Side-chain swaps in a minibinder against a cyanobacterial EthD family reductase

Target, an EthD family reductase (possibly a single domain) from unclassified Cyanobacteriota: MTVSFFAIYKVPADKAVFDAHYFGTHRQLAQAIPGLLDYRINRVVASQMGESDLHMIVELVFESHSALKAAMASPQAKVAAQDVLKFGGEVVRFYVTEPASGPVI

Starting minibinder, 92 residues: DDDDLDDIWIELIRYQVELIVAALRSLGYDEEAEEFEAILRGDYASLSEFATRLSPPLERAAASEAVAAKARRLGVHKEFVSHLRALFRMLS

Backbone model:
Amino acid sequence: MTVSFFAIYKVPADKAVFDAHYFGTHRQLAQAIPGLLDYRINRVVASQMGESDLHMIVELVFESHSALKAAMASPQAKVAAQDVLKFGGEVVRFYVTEPASGPVI
Amino acid sequence: DDDDLDDIWIELIRYQVELIVAALRSLGYDEEAEEFEAILRGDYASLSEFATRLSPPLERAAASEAVAAKARRLGVHKEFVSHLRALFRMLS
């Protein structure tokens, strides 16, 4: 069962500066993280109630909790994590998720 | 799985604390920085244990407006400290 590490970004002070760094530098750092099965970058383009408080929703997919733990301990993950804090630290939240199968009764 | 989640969060917190150390060093607070560095060198069985060791120096750092402002400019999110405080209160 796969595990996802999410980085969810609120709207930053300057979207253009954020995007320039994200796509010019950060993406390459995140792609280097070992054990990464998939890397999904989703720009928030609409929200039901007007302007979204979120700018970007990013998902890094790993084989298991153990694979994510090993990845997080890697020098590549350290570099990526500290880079994201430099440009996105005021707006980022991190989550770990598992696939949901619905109610278990 | 629970141990793996704790280790994942511990590593993320370590990376943020390194930025607090950088802020302290840039302001000349070397003794305070060394205190955090000693905590970073430690091994921890749980997120709770790690948070407990961090709480006293983190509260002191958060009480300094200059340190807090500098850490924020280096990327330590302002909610990071509040989140750890809430976790510490839940565990105490």

The site combined a helical stretch of the target, from His65 to Glu90, with strand residues including Phe5, Phe94 and Val96. The binder's first helix lay across both, and its fifth reached target Gly89 and Glu90. All structures were modeled, so every effect on binding is a prediction, not a measurement. Each variant was made from, and compared with, the best design so far, called the working design.

Variant 1. D4S, L5I and E18V changed the binder's first helix. Asp4 and Glu18 had formed salt bridges with target Lys69 and Lys78, respectively, while Leu5 lay against target His65 and Val96. The predicted result was a large setback, with no reliable binding arrangement. Removing acids from both ends of the helix may have left it poorly anchored.

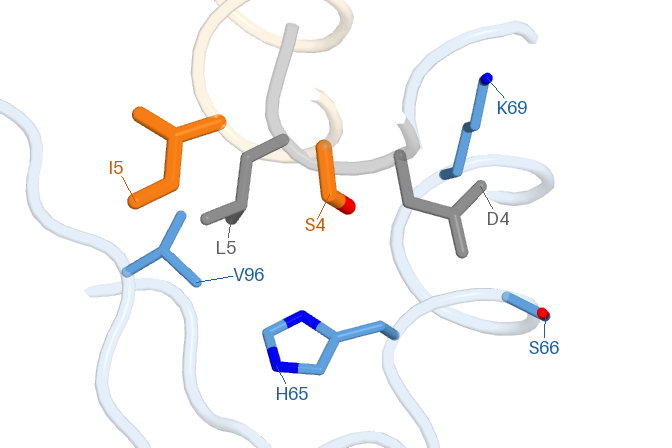
D4S and L5I near target His65, Lys69 and Val96, with old side chains gray, new ones orange and target residues blue. Here and below, any dashes link polar atoms that lie close in one sampled model; the discussion ignores those that don't recur across predictions.

Variant 2. L5D and E18R replaced the same leucine and glutamate, the latter also hydrogen-bonded to target Gln82. The modeled interaction was greatly weakened, and the binder could not be placed with confidence. An acid beside target Val96 and a positive charge beside Lys78 were both plausible causes.

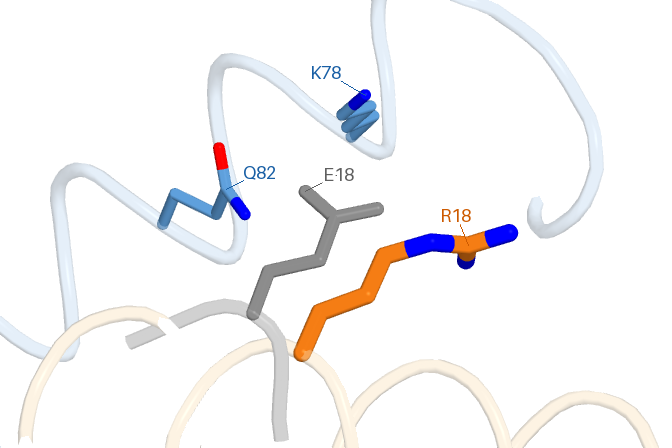
E18R overlaid on the working design's pose, near target Lys78 and Gln82.

Variant 3. D7E, I8D and L19M altered binder Asp7, paired with target Lys69; Ile8, nestled against target Leu68, Lys69 and Met72; and Leu19, which grazed target Leu85. Predicted binding was much lower, with no dependable complex. I8D was the likeliest culprit, since burying a charge against nonpolar groups is costly.

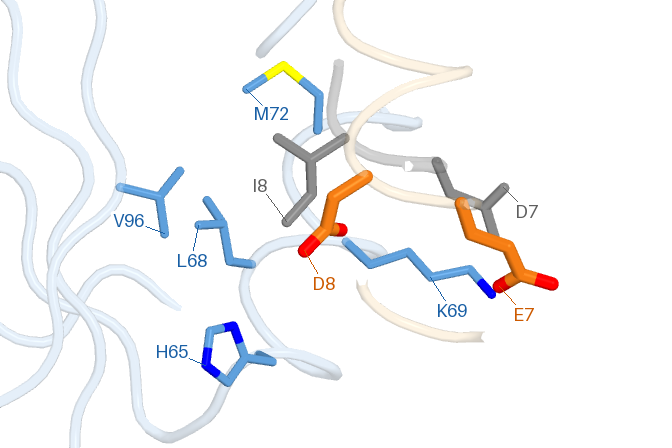
I8D and D7E overlaid on the working design's pose, near target Leu68, Lys69 and Met72.

Variant 4. L12I, Y15H and E18L came together. Binder Leu12 had touched target Met72 and Phe94, Tyr15 had hydrogen-bonded to target Met72 and Gln82, and Glu18 had paired with Lys78. The computed verdict was unfavorable. In a shifted pose, Ile12 traded target Phe94 for Phe5, His15 kept only the Met72 hydrogen bond, and Leu18 met Lys78 without a salt bridge. These losses apparently outweighed new contacts from the fifth helix.

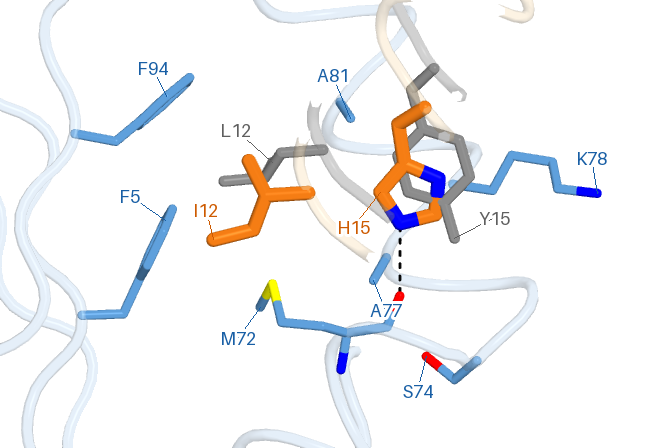
Y15H and L12I near target Phe5, Met72, Lys78, Ala81 and Phe94.

Variant 5. E11L, E18N and H77Y replaced binder Glu11, which touched target Met72; Glu18, the partner of target Lys78; and His77, which met target Gly89 and Glu90. The set was predicted to be highly detrimental, leaving the binding mode uncertain. Neutral asparagine cannot form a salt bridge, although the other swaps may have contributed.

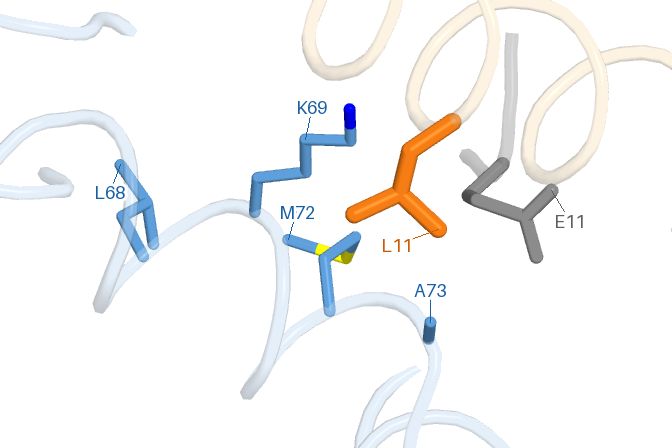
E11L overlaid on the working design's pose, near target Met72 and Ala73.

Variant 6. I8G, W9F and M90A shrank binder Ile8, beside target Leu68 and Met72; Trp9, spread across target Phe5, Phe94, Tyr95 and Val96; and Met90, which had no stable target contact. Together they were a major setback for predicted binding, and no credible pose emerged. Less nonpolar surface was probably buried, and glycine also tends to destabilize helices.

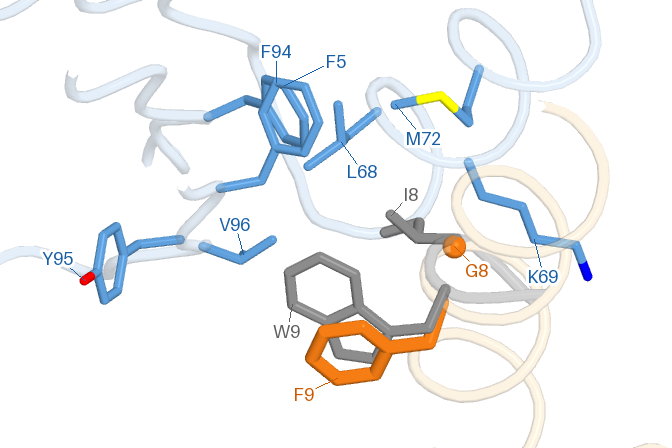
W9F and I8G overlaid on the working design's pose, near target Phe5, Leu68, Met72 and Phe94.

Variant 7. D4I and E79N replaced binder Asp4, which touched target His65 and paired with Lys69, and Glu79, which lacked a lasting target contact. The prediction was a severe setback, without a trustworthy complex. Losing the salt bridge was the simplest explanation, though an indirect effect of E79N remained possible.

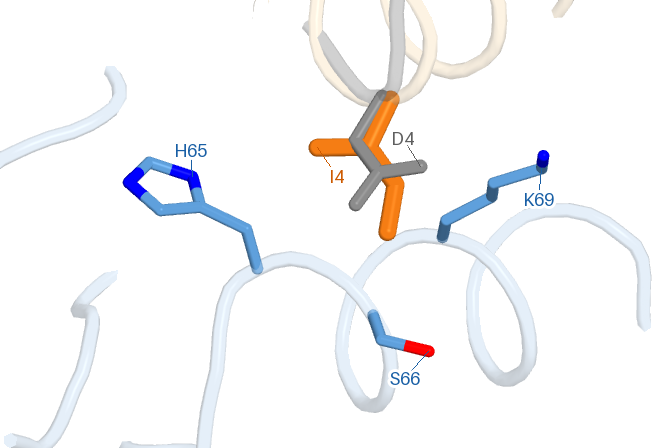
D4I overlaid on the working design's pose, near target His65, Ser66 and Lys69.

Variant 8. D1S, A38E and A86T changed binder Asp1, which brushed target His65, and Ala38 and Ala86, neither in regular contact with the target. The predicted interaction was greatly strengthened, and this became the working design. The pose shifted: binder Thr86 met target Gly89, binder Ser82 hydrogen-bonded to target Glu90, and binder Leu19 reached target Lys86. Ser1 still only brushed the target, and Glu38 stayed clear. Better seating of the fifth helix may explain the gain, but no swap was tested alone.

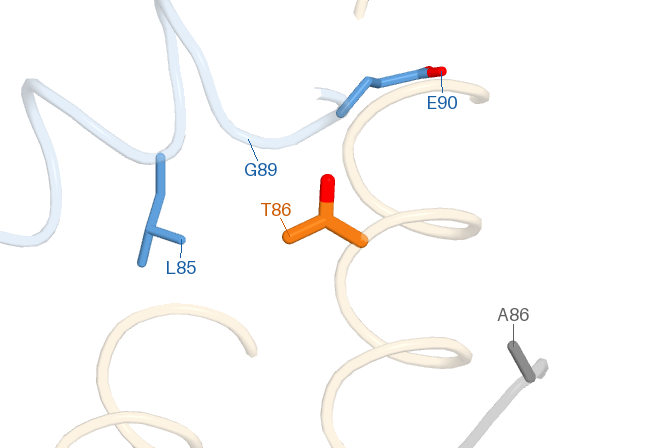
A86T near target Leu85, Gly89 and Glu90, with the earlier binder overlaid on the variant's pose.

Variant 9. S1L, E18Q and R89L replaced binder Ser1, near target His65; Glu18, paired with target Lys78; and Arg89, hydrogen-bonded to the backbone of target Gly89 and Val92. Expected binding was far lower, and the binder's placement was unresolved. Glutamine lacks glutamate's charge and leucine lacks arginine's hydrogen-bond donors, so either loss could have mattered.

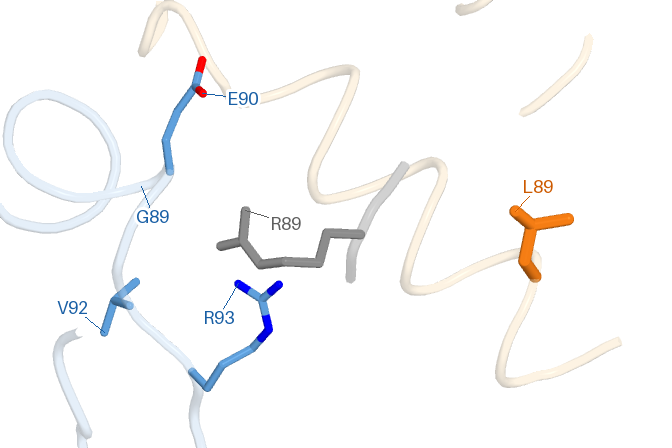
R89L overlaid on the working design's pose, near target Gly89, Val92 and Arg93.

Variant 10. L5M and Q16Y changed binder Leu5, against target His65 and Val96, and Gln16, which skimmed target Leu85. The predicted verdict was neutral, and the working design was retained. Flexible, nonpolar Met5 kept leucine's contacts. Tyr16 hydrogen-bonded to the backbone of target Ala81 and touched Gln82, Leu85 and Phe94. Losses nearby, including binder Glu18's hydrogen bond to target Gln82, may have offset those gains.

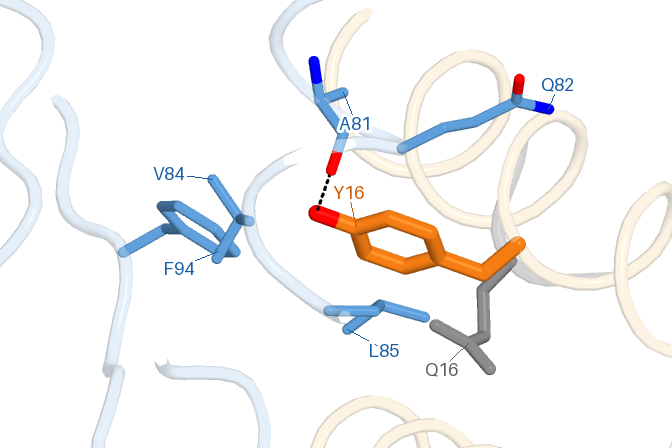
Q16Y near target Ala81, Gln82, Leu85 and Phe94.

Variant 11. Y29M and I39V altered a binder loop and the second helix, where neither residue had a persistent target contact. The pair was predicted to be beneficial and was carried forward. The new side chains also stayed off the target, but binder Leu19 settled against target Leu85 and binder Thr86 hydrogen-bonded to the backbone of target Gly89. Repacking within the binder was a possible cause, which the contacts could not establish.

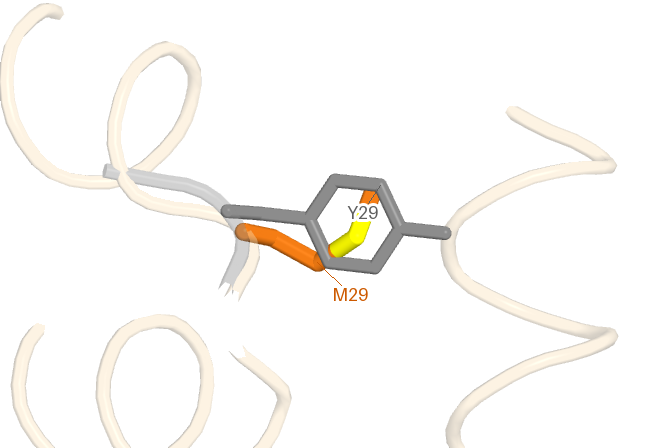
Y29M, with no target residue near enough to be drawn.

Variant 12. E11T, E79A and F80L replaced binder Glu11, against target Met72 and Ala73, and Glu79 and Phe80, neither consistently touching the target. They were a large setback for modeled binding. Thr11 reached only Met72, and binder Glu18 lost its hydrogen bond to target Gln82. These modest changes did not explain so large a drop; the binder's own fold may have suffered.

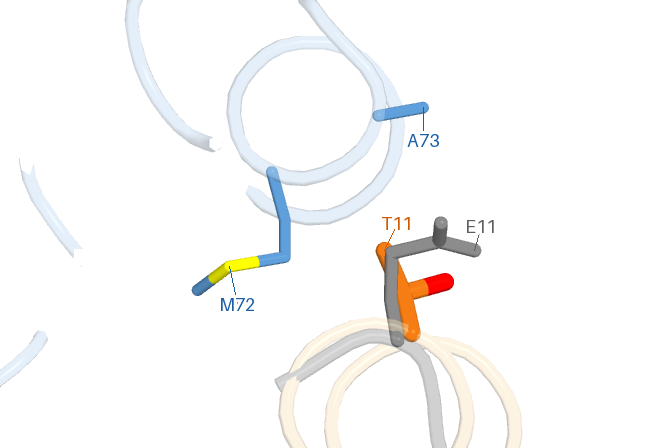
E11T near target Met72 and Ala73.

Variant 13. L19P, S82L and T86I changed binder Leu19, against target Gln82, Leu85 and Lys86, and binder Ser82 and Thr86, hydrogen-bonded to target Glu90 and Gly89, respectively. The computed outcome was a setback. Leu82 and Ile86 kept contact without those bonds, while Pro19 scarcely reached the target. The missing hydroxyls and proline's tendency to disrupt helices could both have contributed.

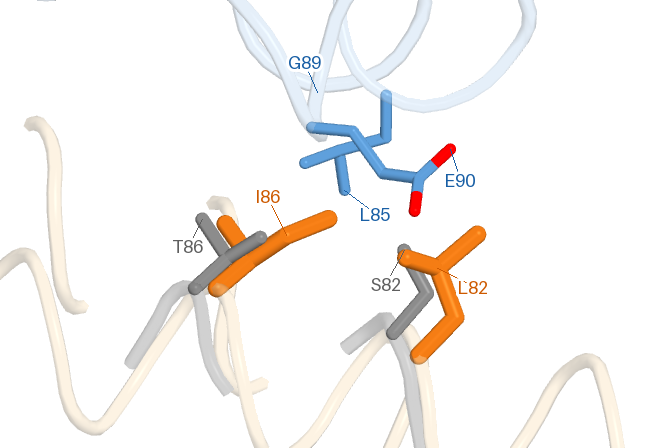
T86I and S82L near target Leu85, Gly89 and Glu90.

Variant 14. E18R and L19E replaced binder Glu18, paired with target Lys78, and Leu19, beside target Gln82, Leu85 and Lys86. The predicted interaction was sharply weakened. Arg18 put a positive charge near Lys78, and Glu19 hydrogen-bonded to Gln82 but lost Leu85 and Lys86. Repulsion and reduced nonpolar contact probably outweighed the new bond.

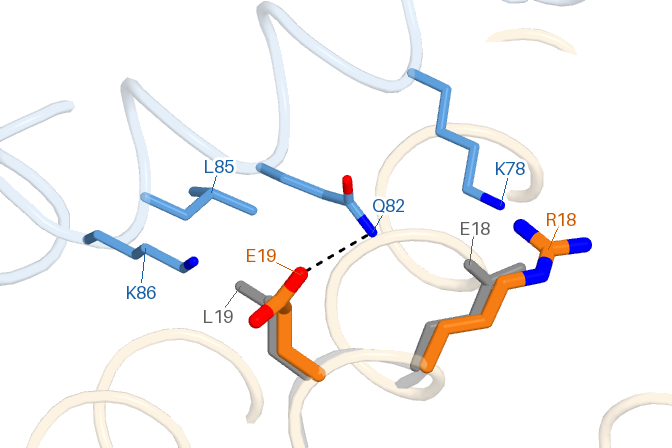
L19E and E18R near target Lys78, Gln82, Leu85 and Lys86.

Variant 15. I8L, L12V and R89E changed binder Ile8, against target Leu68, Lys69 and Met72; Leu12, against target Phe5, Met72 and Phe94; and Arg89, bonded to the backbone of target Gly89. Computed binding was much lower, with no convincing pose. Although glutamate might have suited nearby target Arg93, it could not donate arginine's hydrogen bond, and the other swaps may have loosened the nonpolar fit.

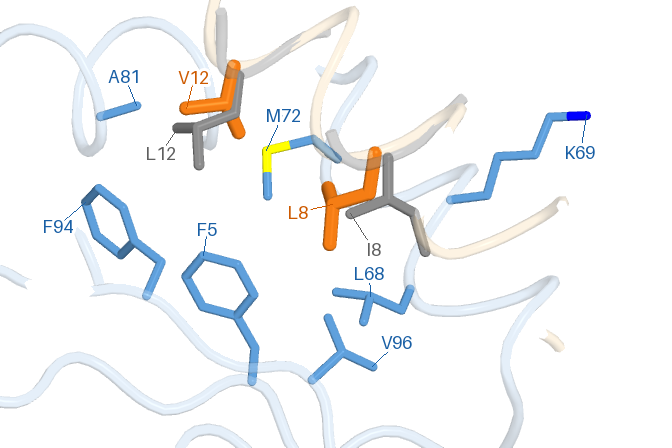
I8L and L12V overlaid on the working design's pose, near target Phe5, Leu68, Met72 and Phe94.

Variant 16. L12F, R85S and T86S replaced binder Leu12, among target Phe5, Met72 and Phe94; Arg85, in a salt bridge with target Glu90; and Thr86, bonded to target Gly89. The modeled verdict was strongly unfavorable. Phe12 kept leucine's contacts and added target Ala81, but Ser85 lost the salt bridge and Ser86 made only glancing contact. A looser fifth helix was the likelier explanation.

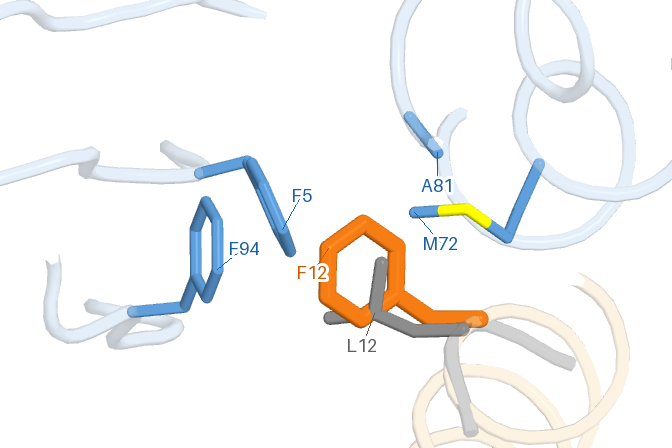
L12F near target Phe5, Met72, Ala81 and Phe94.

Variant 17. S1N, L5F and E11K altered binder Ser1, whose backbone bonded to target His65; Leu5, against target His65 and Val96; and Glu11, against target Met72 and Ala73. The combination was predicted to be very detrimental, and no reliable complex formed. Phenylalanine may have been too bulky, or lysine unwelcome on this lysine-rich target face.

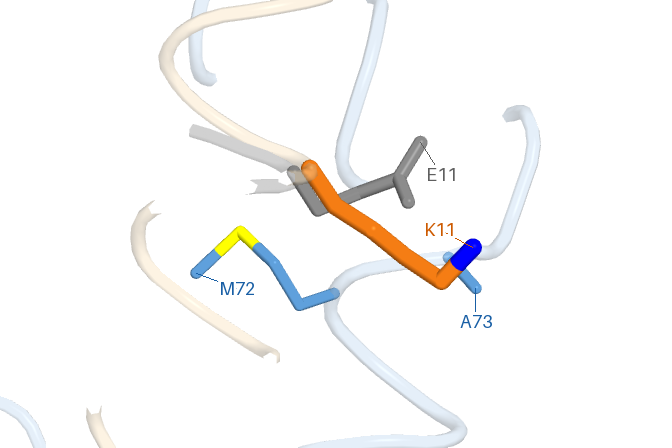
E11K overlaid on the working design's pose, near target Met72 and Ala73.

Variant 18. I8Y and E18L replaced binder Ile8, beside target Leu68, Lys69 and Met72, and Glu18, the partner of target Lys78. They were a major setback for predicted binding, leaving the pose undetermined. Because variant 4 had still docked with E18L, crowding by the tyrosine probably added to the harm.

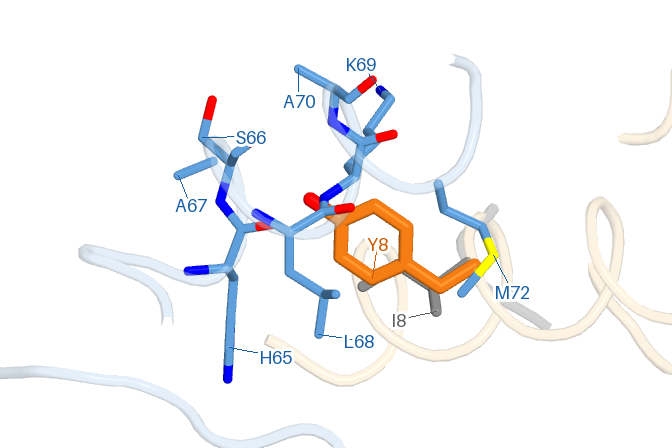
I8Y overlaid on the working design's pose, near target His65, Leu68, Lys69 and Met72.

The best design overall was variant 11, carrying D1S, Y29M, A38E, I39V and A86T. It had a confidently modeled interface and was predicted to bind far better than the start.

Final sequence: SDDDLDDIWIELIRYQVELIVAALRSLGMDEEAEEFEEVLRGDYASLSEFATRLSPPLERAAASEAVAAKARRLGVHKEFVSHLRTLFRMLS

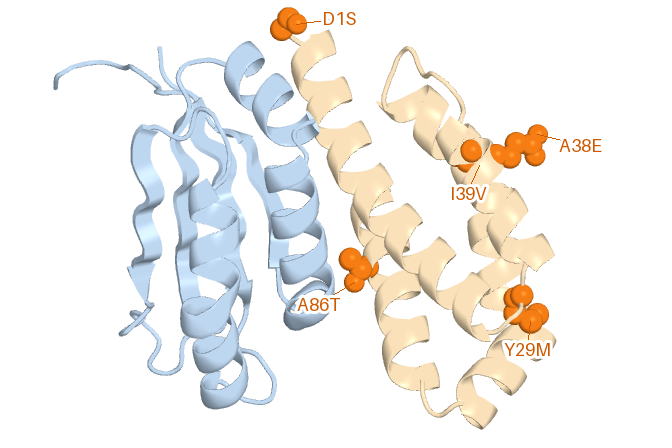
The final complex, with the target pale blue, the binder pale orange and side chains that differ from the start as orange spheres.

Although grouped swaps left each position's role an inference, the predictions favored a first helix with a nonpolar center and acidic ends. Binder Leu5, Ile8, Trp9 and Leu12 covered target Phe5, Leu68, Met72, Phe94 and Val96, with methionine tolerated at position 5. Binder Glu11 and Tyr15 flanked target Met72, and Leu19 met target Leu85. Binder Asp4 and Asp7 paired with target Lys69, and Glu18 with target Lys78; every variant that replaced Glu18 fared worse.

On the fifth helix, the predictions favored polar side chains: binder Ser82 and Arg85 facing target Glu90, and binder Thr86 and Arg89 bonding to the backbone of target Gly89. They argued against acids in the nonpolar patch, positive charge beside target Lys78, reshaping Ile8, proline at position 19, and trading those fifth-helix hydrogen bonds for nonpolar bulk.